Student: The target is a fibronectin-binding protein from Rhodobacterales. Its site mixes hydrophobic side chains with charged ones and exposed backbone, across strands and loops. How can a minibinder cover the greasy parts while satisfying the polar groups beside them?

The target sequence: MRALLLSACLLATPLIAQENLNHEGSVGIAGRYTVEGINPDRSAYNGTLEMTQDGDLYRIVWTIAGQRYTGQGRLEGRVLTINWDGDSTPVVYVVMPNGALHGTWSDGYALERLQPQR

The starting binder: DDEVARAPEAGLTPRERRRVRRVRSEFIRGLREIAEDLERRDREGDADPDAPTLEELERRADDLIDAMRAAEQ

A model of the two together, with the target as the first chain:
Amino acid sequence: MRALLLSACLLATPLIAQENLNHEGSVGIAGRYTVEGINPDRSAYNGTLEMTQDGDLYRIVWTIAGQRYTGQGRLEGRVLTINWDGDSTPVVYVVMPNGALHGTWSDGYALERLQPQR
Amino acid sequence: DDEVARAPEAGLTPRERRRVRRVRSEFIRGLREIAEDLERRDREGDADPDAPTLEELERRADDLIDAMRAAEQ
């Protein structure tokens, strides 16, 4: 999705490179993110996301257009798979080296990009 | 393939539906291959030269959006 505006990478080298070198879930992907996405009907949306970790379980709260949604799931390698009540299929995110997550939901018909908030 | 239209494919001709499904499949595969390449780099330090780049993944995402928007025409 070009509308995700993900072509601009983080360029601040010393601190971001150090954080981006942690490709494992051990440093944690927990935290706050901005959300940009495309619904299955092709309309754009944006919002925020808070992710917490409790052992192997990840919990997500999205806030999109004033509405809150929740989900939970697991990270296996670089793939975070989240189940939520809005769809029978999971949200699937891939954790990128720069800390962004690129994802899809609605069985591949919707797109979502998460950018870490500082 | 043409048995039952999925809700996001509503209104597509059979040709448009085939394109959407193909591009969707290529996007999903791209995500998986990127994840596998990154996991390999995490374990072994080696890149898979056949894995799609992030730029290619973004192009596949744009192709999917374009294919789905054709149904609105």

Tutor: We can compare variants of this binder, which has two helices and a loop near its N-terminus. Every structure and binding effect we discuss is computed, and none is measured.

Student: What does p.Asp42Glu do in the binder's first helix?

Tutor: It comes out far behind the start in the prediction. Binder Asp42 forms a salt bridge with target Arg78, whereas the glutamate variant cannot be placed reliably on the target. The charge is the same, so the extra methylene may be awkward here, but that is a guess. The start remains the current lead.

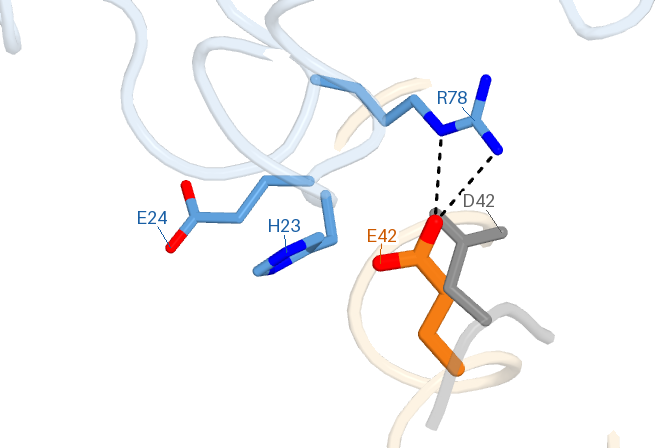
The p.Asp42Glu swap, with the old side chain gray, the new one orange, and target His23, Glu24 and Arg78 blue. The close-ups each come from a single predicted structure, whose polar contacts are dashed; the description keeps to bonds found in a majority of the models.

Student: And p.Ala61Phe, in the second helix?

Tutor: That is predicted to be strongly deleterious, so alanine stays. Binder Ala61 has no consistent target contact in the starting design, and phenylalanine leaves the binding arrangement uncertain. There may be no room for a large ring.

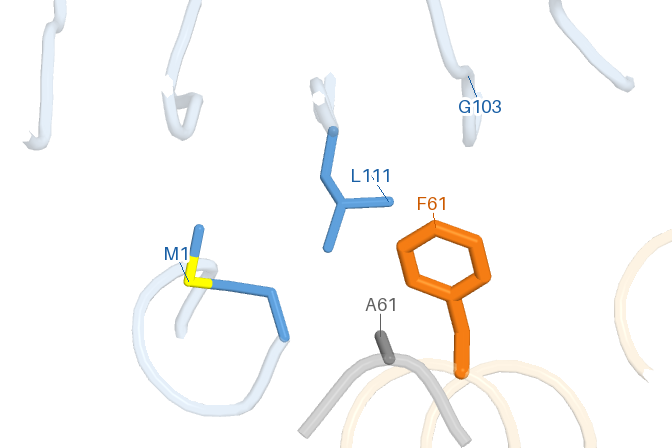
The p.Ala61Phe variant laid onto the earlier design's pose, with target Met1, Gly103 and Leu111.

Student: How does p.Phe27Tyr fare in the first helix?

Tutor: The modelled interaction gets stronger, and this design becomes the current lead. Binder Phe27 rests against target Leu111. Tyrosine keeps that contact, adds packing with target Gly103 and Thr104, and hydrogen-bonds to the Gly103 backbone. Binder Leu31 now reaches that glycine too. The added hydroxyl probably helps by satisfying a backbone group while the ring still covers the leucine.

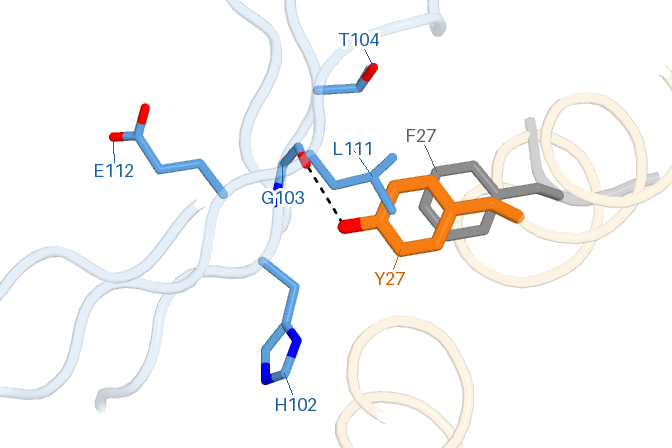
The p.Phe27Tyr swap with target Gly103, Thr104 and Leu111.

Student: What about reversing a charge in the second helix, with p.Glu58Lys?

Tutor: The design falls far behind the current lead in the prediction. Binder Glu58 lies against target Met96, Pro97 and Asn98 and hydrogen-bonds to the Asn98 backbone. Lysine retains only the packing with Asn98, the binder shifts, and its Tyr27 loses packing against target Gly103. A lysine side chain cannot accept a hydrogen bond, which may contribute to the loss.

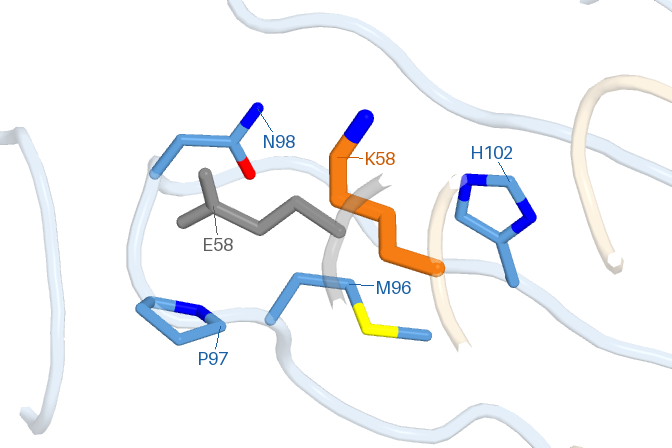
The p.Glu58Lys swap with target Met96, Pro97 and Asn98.

Student: What happens with p.Leu31Phe in the first helix?

Tutor: The modelled interaction gets much weaker. Binder Leu31 touches target His102 and Gly103, and phenylalanine also reaches target Val92, Tyr93 and Val94. But the binder moves, and its Val20, Tyr27 and Glu58 lose packing with target Tyr109, Gly103 and Pro97, respectively. The ring seems to gain local contact at the expense of the wider fit, so leucine stays.

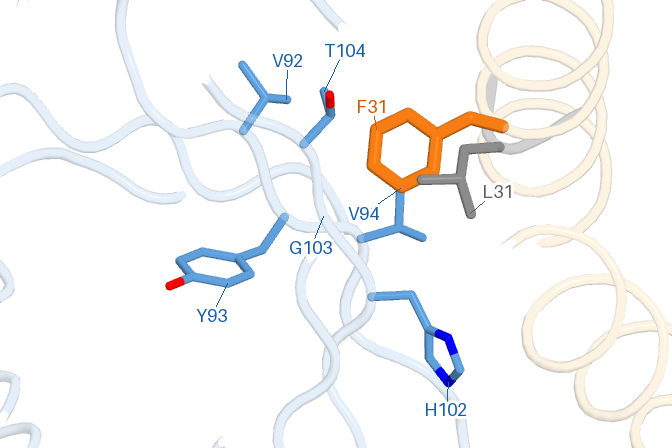
The p.Leu31Phe swap with target Val92, Tyr93, Val94, His102 and Gly103.

Student: And p.Pro8Ile, in the binder's loop?

Tutor: It comes out behind in the prediction. Both side chains sit against target Pro40 and Tyr109, but isoleucine loses the hydrogen bond from this position's backbone to target Arg42. The binder shifts, and a new contact between its Ala5 and target Tyr109 does not compensate. Proline, which is retained, restricts backbone rotation and may hold the loop in shape for that bond.

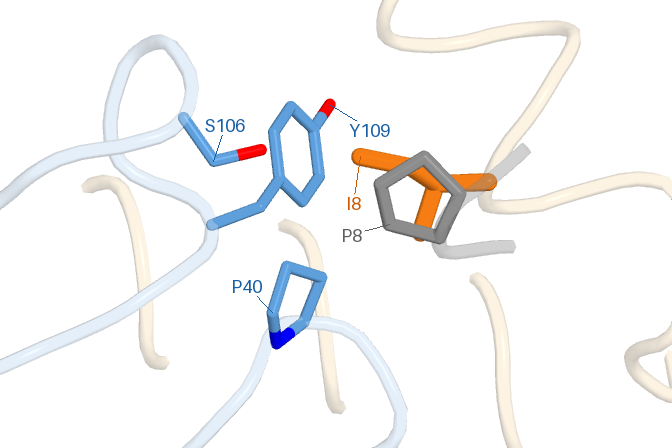
The p.Pro8Ile swap with target Pro40, Ser106 and Tyr109.

Student: Back in the first helix, how does p.Leu38Phe compare?

Tutor: It is predicted to be highly deleterious. Binder Leu38 nestles among target Arg78, Met96 and Pro97, while phenylalanine yields no trustworthy complex. A broad, rigid ring may not fit that space.

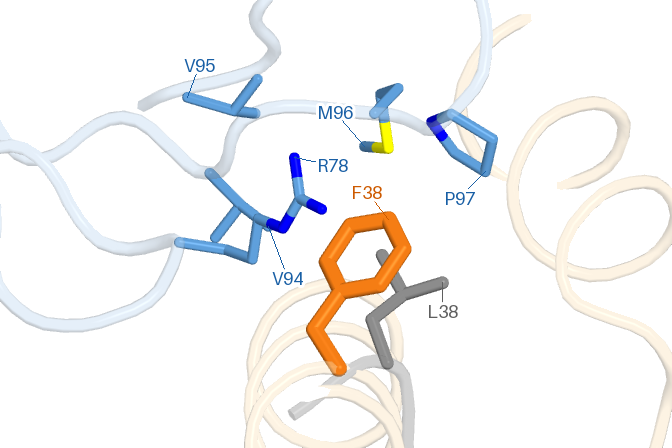
The p.Leu38Phe swap with target Arg78, Met96 and Pro97.

Student: What about p.Leu38Met at the same position?

Tutor: This design also lands far behind in the prediction, again without a dependable placement. Methionine is hydrophobic, flexible and close to leucine in size, so bulk alone cannot explain both results. The patch may favor leucine's branched shape. The current lead still carries only p.Phe27Tyr.

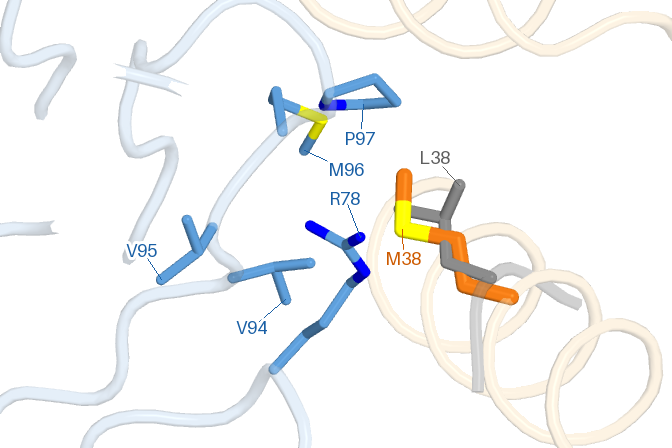
The p.Leu38Met swap with target Arg78, Met96 and Pro97.

Student: What does p.Ile65Phe do in the second helix?

Tutor: It comes out ahead in the prediction and joins the current lead. Binder Ile65 contacts target Leu111 and Arg113. With a shift of the binder, phenylalanine keeps both and extends to target Glu36 and Glu112. Charged side chains have nonpolar stems, and a flat ring plausibly covers these together with the leucine.

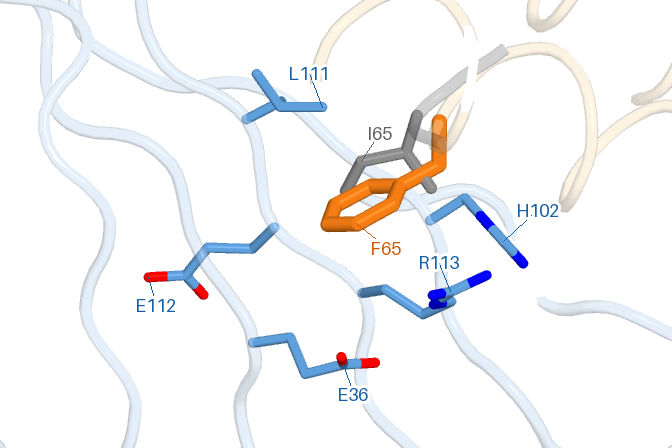
The p.Ile65Phe swap with target Glu36, Leu111, Glu112 and Arg113.

Student: And p.Glu72Leu, near the end of that helix?

Tutor: The swap is predicted to be beneficial and is carried forward. Binder Glu72 forms a salt bridge with target Arg42 in the starting design, but in the current lead it only leans against it. Leucine keeps that packing and adds target Ile38, a natural hydrophobic partner. The backbone of binder Ala10 also gains a hydrogen bond to target Arg42, while binder Tyr27 loses touch with target Thr104. Nonpolar coverage seems more useful here than charge.

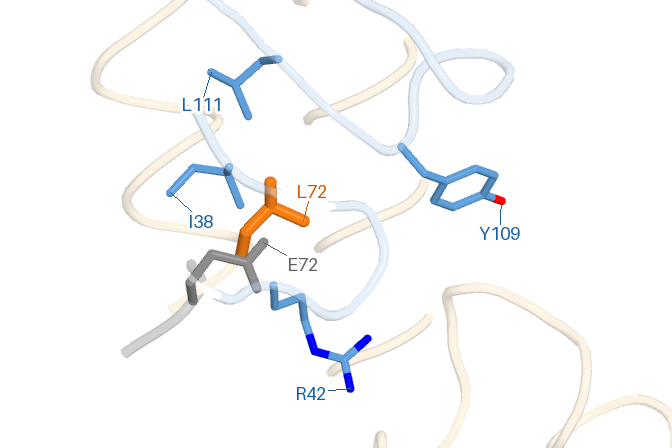
The p.Glu72Leu swap with target Ile38, Arg42 and Leu111.

Student: Returning to binder position 58, what about p.Glu58Tyr?

Tutor: It is predicted to be neutral, so glutamate stays. Like glutamate, tyrosine contacts target Met96, Pro97 and Asn98 and hydrogen-bonds to the Asn98 backbone. Elsewhere, binder Val20 gains target Tyr109 and binder Ala61 loses target Met96. Set beside lysine in the earlier design, this suggests that the packing and the bond matter more than a negative charge.

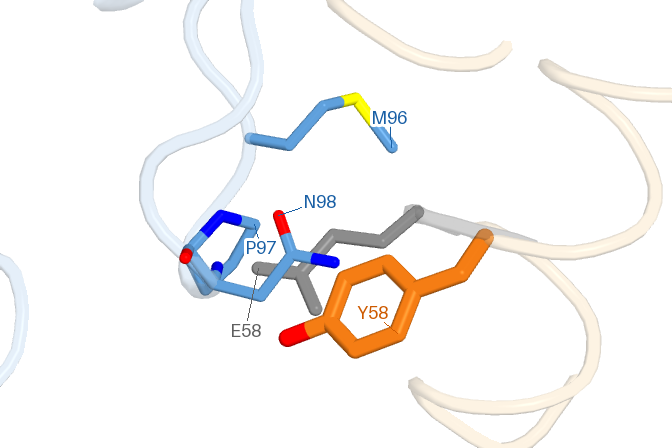
The p.Glu58Tyr swap with target Met96, Pro97 and Asn98.

Student: How does p.Met68Ser fare in the second helix?

Tutor: The modelled interaction gets stronger, making this the current lead. Binder Met68 lies against target Leu111, which serine only grazes. Meanwhile, binder Val20, Tyr27 and Ile28 gain contacts with target Tyr109, Thr104 and Gly108, respectively. Binder Ala10 loses its bond to target Arg42, and binder Glu39 and Leu72 lose target Gly77 and Ile38. A smaller side chain may let the first helix settle, though these mixed changes offer no clear explanation.

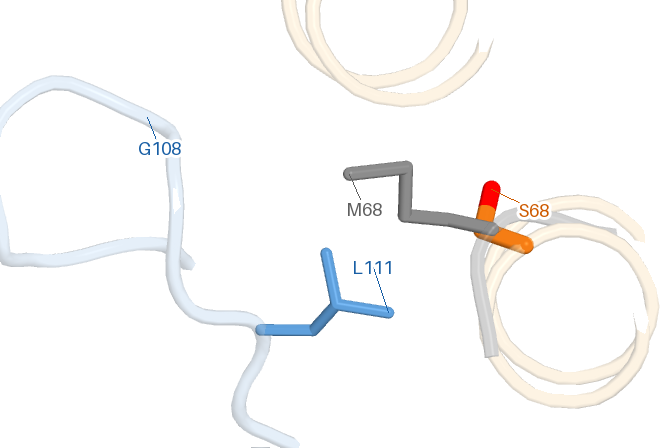
The p.Met68Ser swap with target Gly108 and Leu111.

Student: What does p.Asp42Glu do in this newer design?

Tutor: It comes out level in the prediction, and aspartate is kept. Either residue forms the salt bridge with target Arg78. The same swap is strongly deleterious in the starting design's prediction, so tolerance for the longer side chain apparently depends on the rest of the binder.

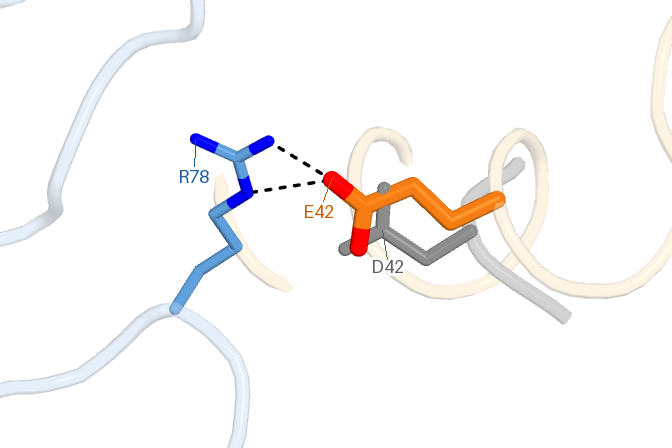
The p.Asp42Glu swap with target Arg78.

Student: And p.Leu54Ser, early in the second helix?

Tutor: The modelled interaction is about unchanged, and the swap is not adopted. Serine touches target Pro97 as leucine does, and binder Gln73 gains a hydrogen bond to the backbone of target Arg42. A large hydrophobic side chain seems unnecessary here.

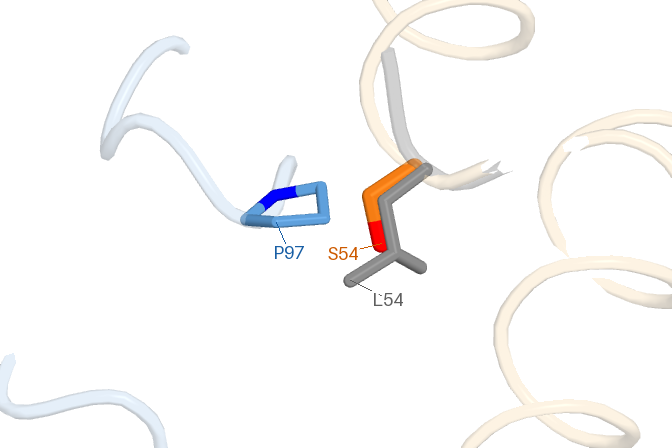
The p.Leu54Ser swap with target Pro97.

Student: What happens with p.Tyr27Arg in the first helix?

Tutor: That is predicted to be neutral, so tyrosine remains. Arginine preserves the hydrogen bond to the backbone of target Gly103 and adds one to that of Glu112. It still lies against target Thr104 and Leu111, though no longer against Gly103. Binder Leu31 gains target Val94, while binder Leu72 loses target Leu111. Tyrosine and arginine can both pack and donate a side-chain hydrogen bond, whereas phenylalanine cannot donate one, which may be the distinction that counts.

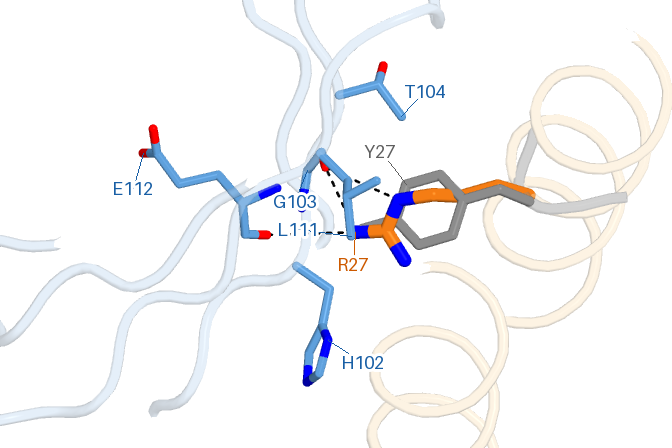
The p.Tyr27Arg swap with target Gly103, Thr104, Leu111 and Glu112.

Student: How about p.Asp62Glu in the second helix?

Tutor: It roughly ties with the current lead in the prediction and is not carried forward. Glutamate keeps aspartate's salt bridge to target Arg113, hydrogen-bonds to target His102 and Gln115, and rests against the histidine. Binder Glu39 and Ser68 also pick up target Gly77 and Leu111. The contacts do not explain why these additions bring no predicted gain.

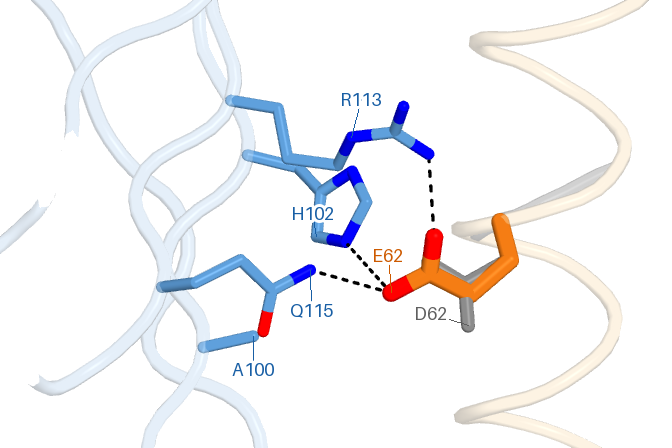
The p.Asp62Glu swap with target His102, Arg113 and Gln115.

Student: Which design is best overall?

Tutor: The one combining p.Phe27Tyr, p.Ile65Phe, p.Met68Ser and p.Glu72Leu. It comes out far ahead of the start in the prediction, with a confidently modelled interface.

Its sequence: DDEVARAPEAGLTPRERRRVRRVRSEYIRGLREIAEDLERRDREGDADPDAPTLEELERRADDLFDASRAALQ

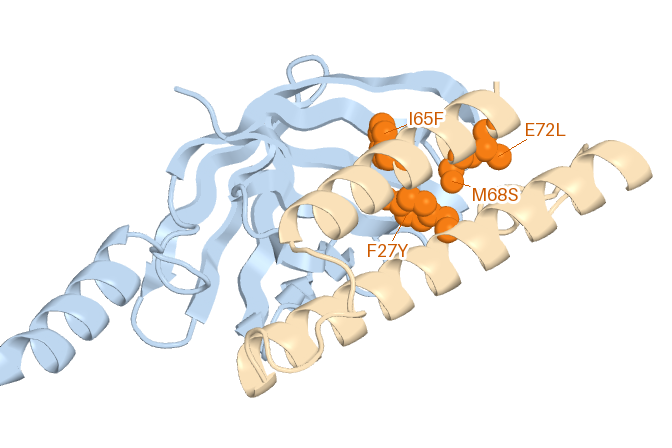
The whole final complex, with the target pale blue, the binder pale orange, and side chains that differ from the start as orange spheres.

Student: So what does this target want from a binder?

Tutor: The predictions favor close packing around target Leu111, combined with hydrogen bonds to exposed backbone. At binder position 27, that means a long donor, tyrosine or arginine, reaching target Gly103. On the binder's second helix, they favor phenylalanine at 65, a small serine at 68, leucine at 72, and glutamate or tyrosine at 58 to engage the backbone of target Asn98.

Salt bridges accompany this packing in the model: binder Arg24 with target Asp107, binder Asp42 with target Arg78, binder Asp62 and Asp66 with target Arg113, and binder Arg69 with target Glu36. No swap here removes those charges, so their individual worth is unknown.

The predictions also favor keeping binder Pro8, Leu31 and Leu38. In the designs where they appear, the choices to avoid are phenylalanine at binder positions 31, 38 or 61, methionine at 38, lysine at 58 and isoleucine at 8. Extra contacts alone do not reliably strengthen predicted binding, so judge each side chain by how the whole binder sits.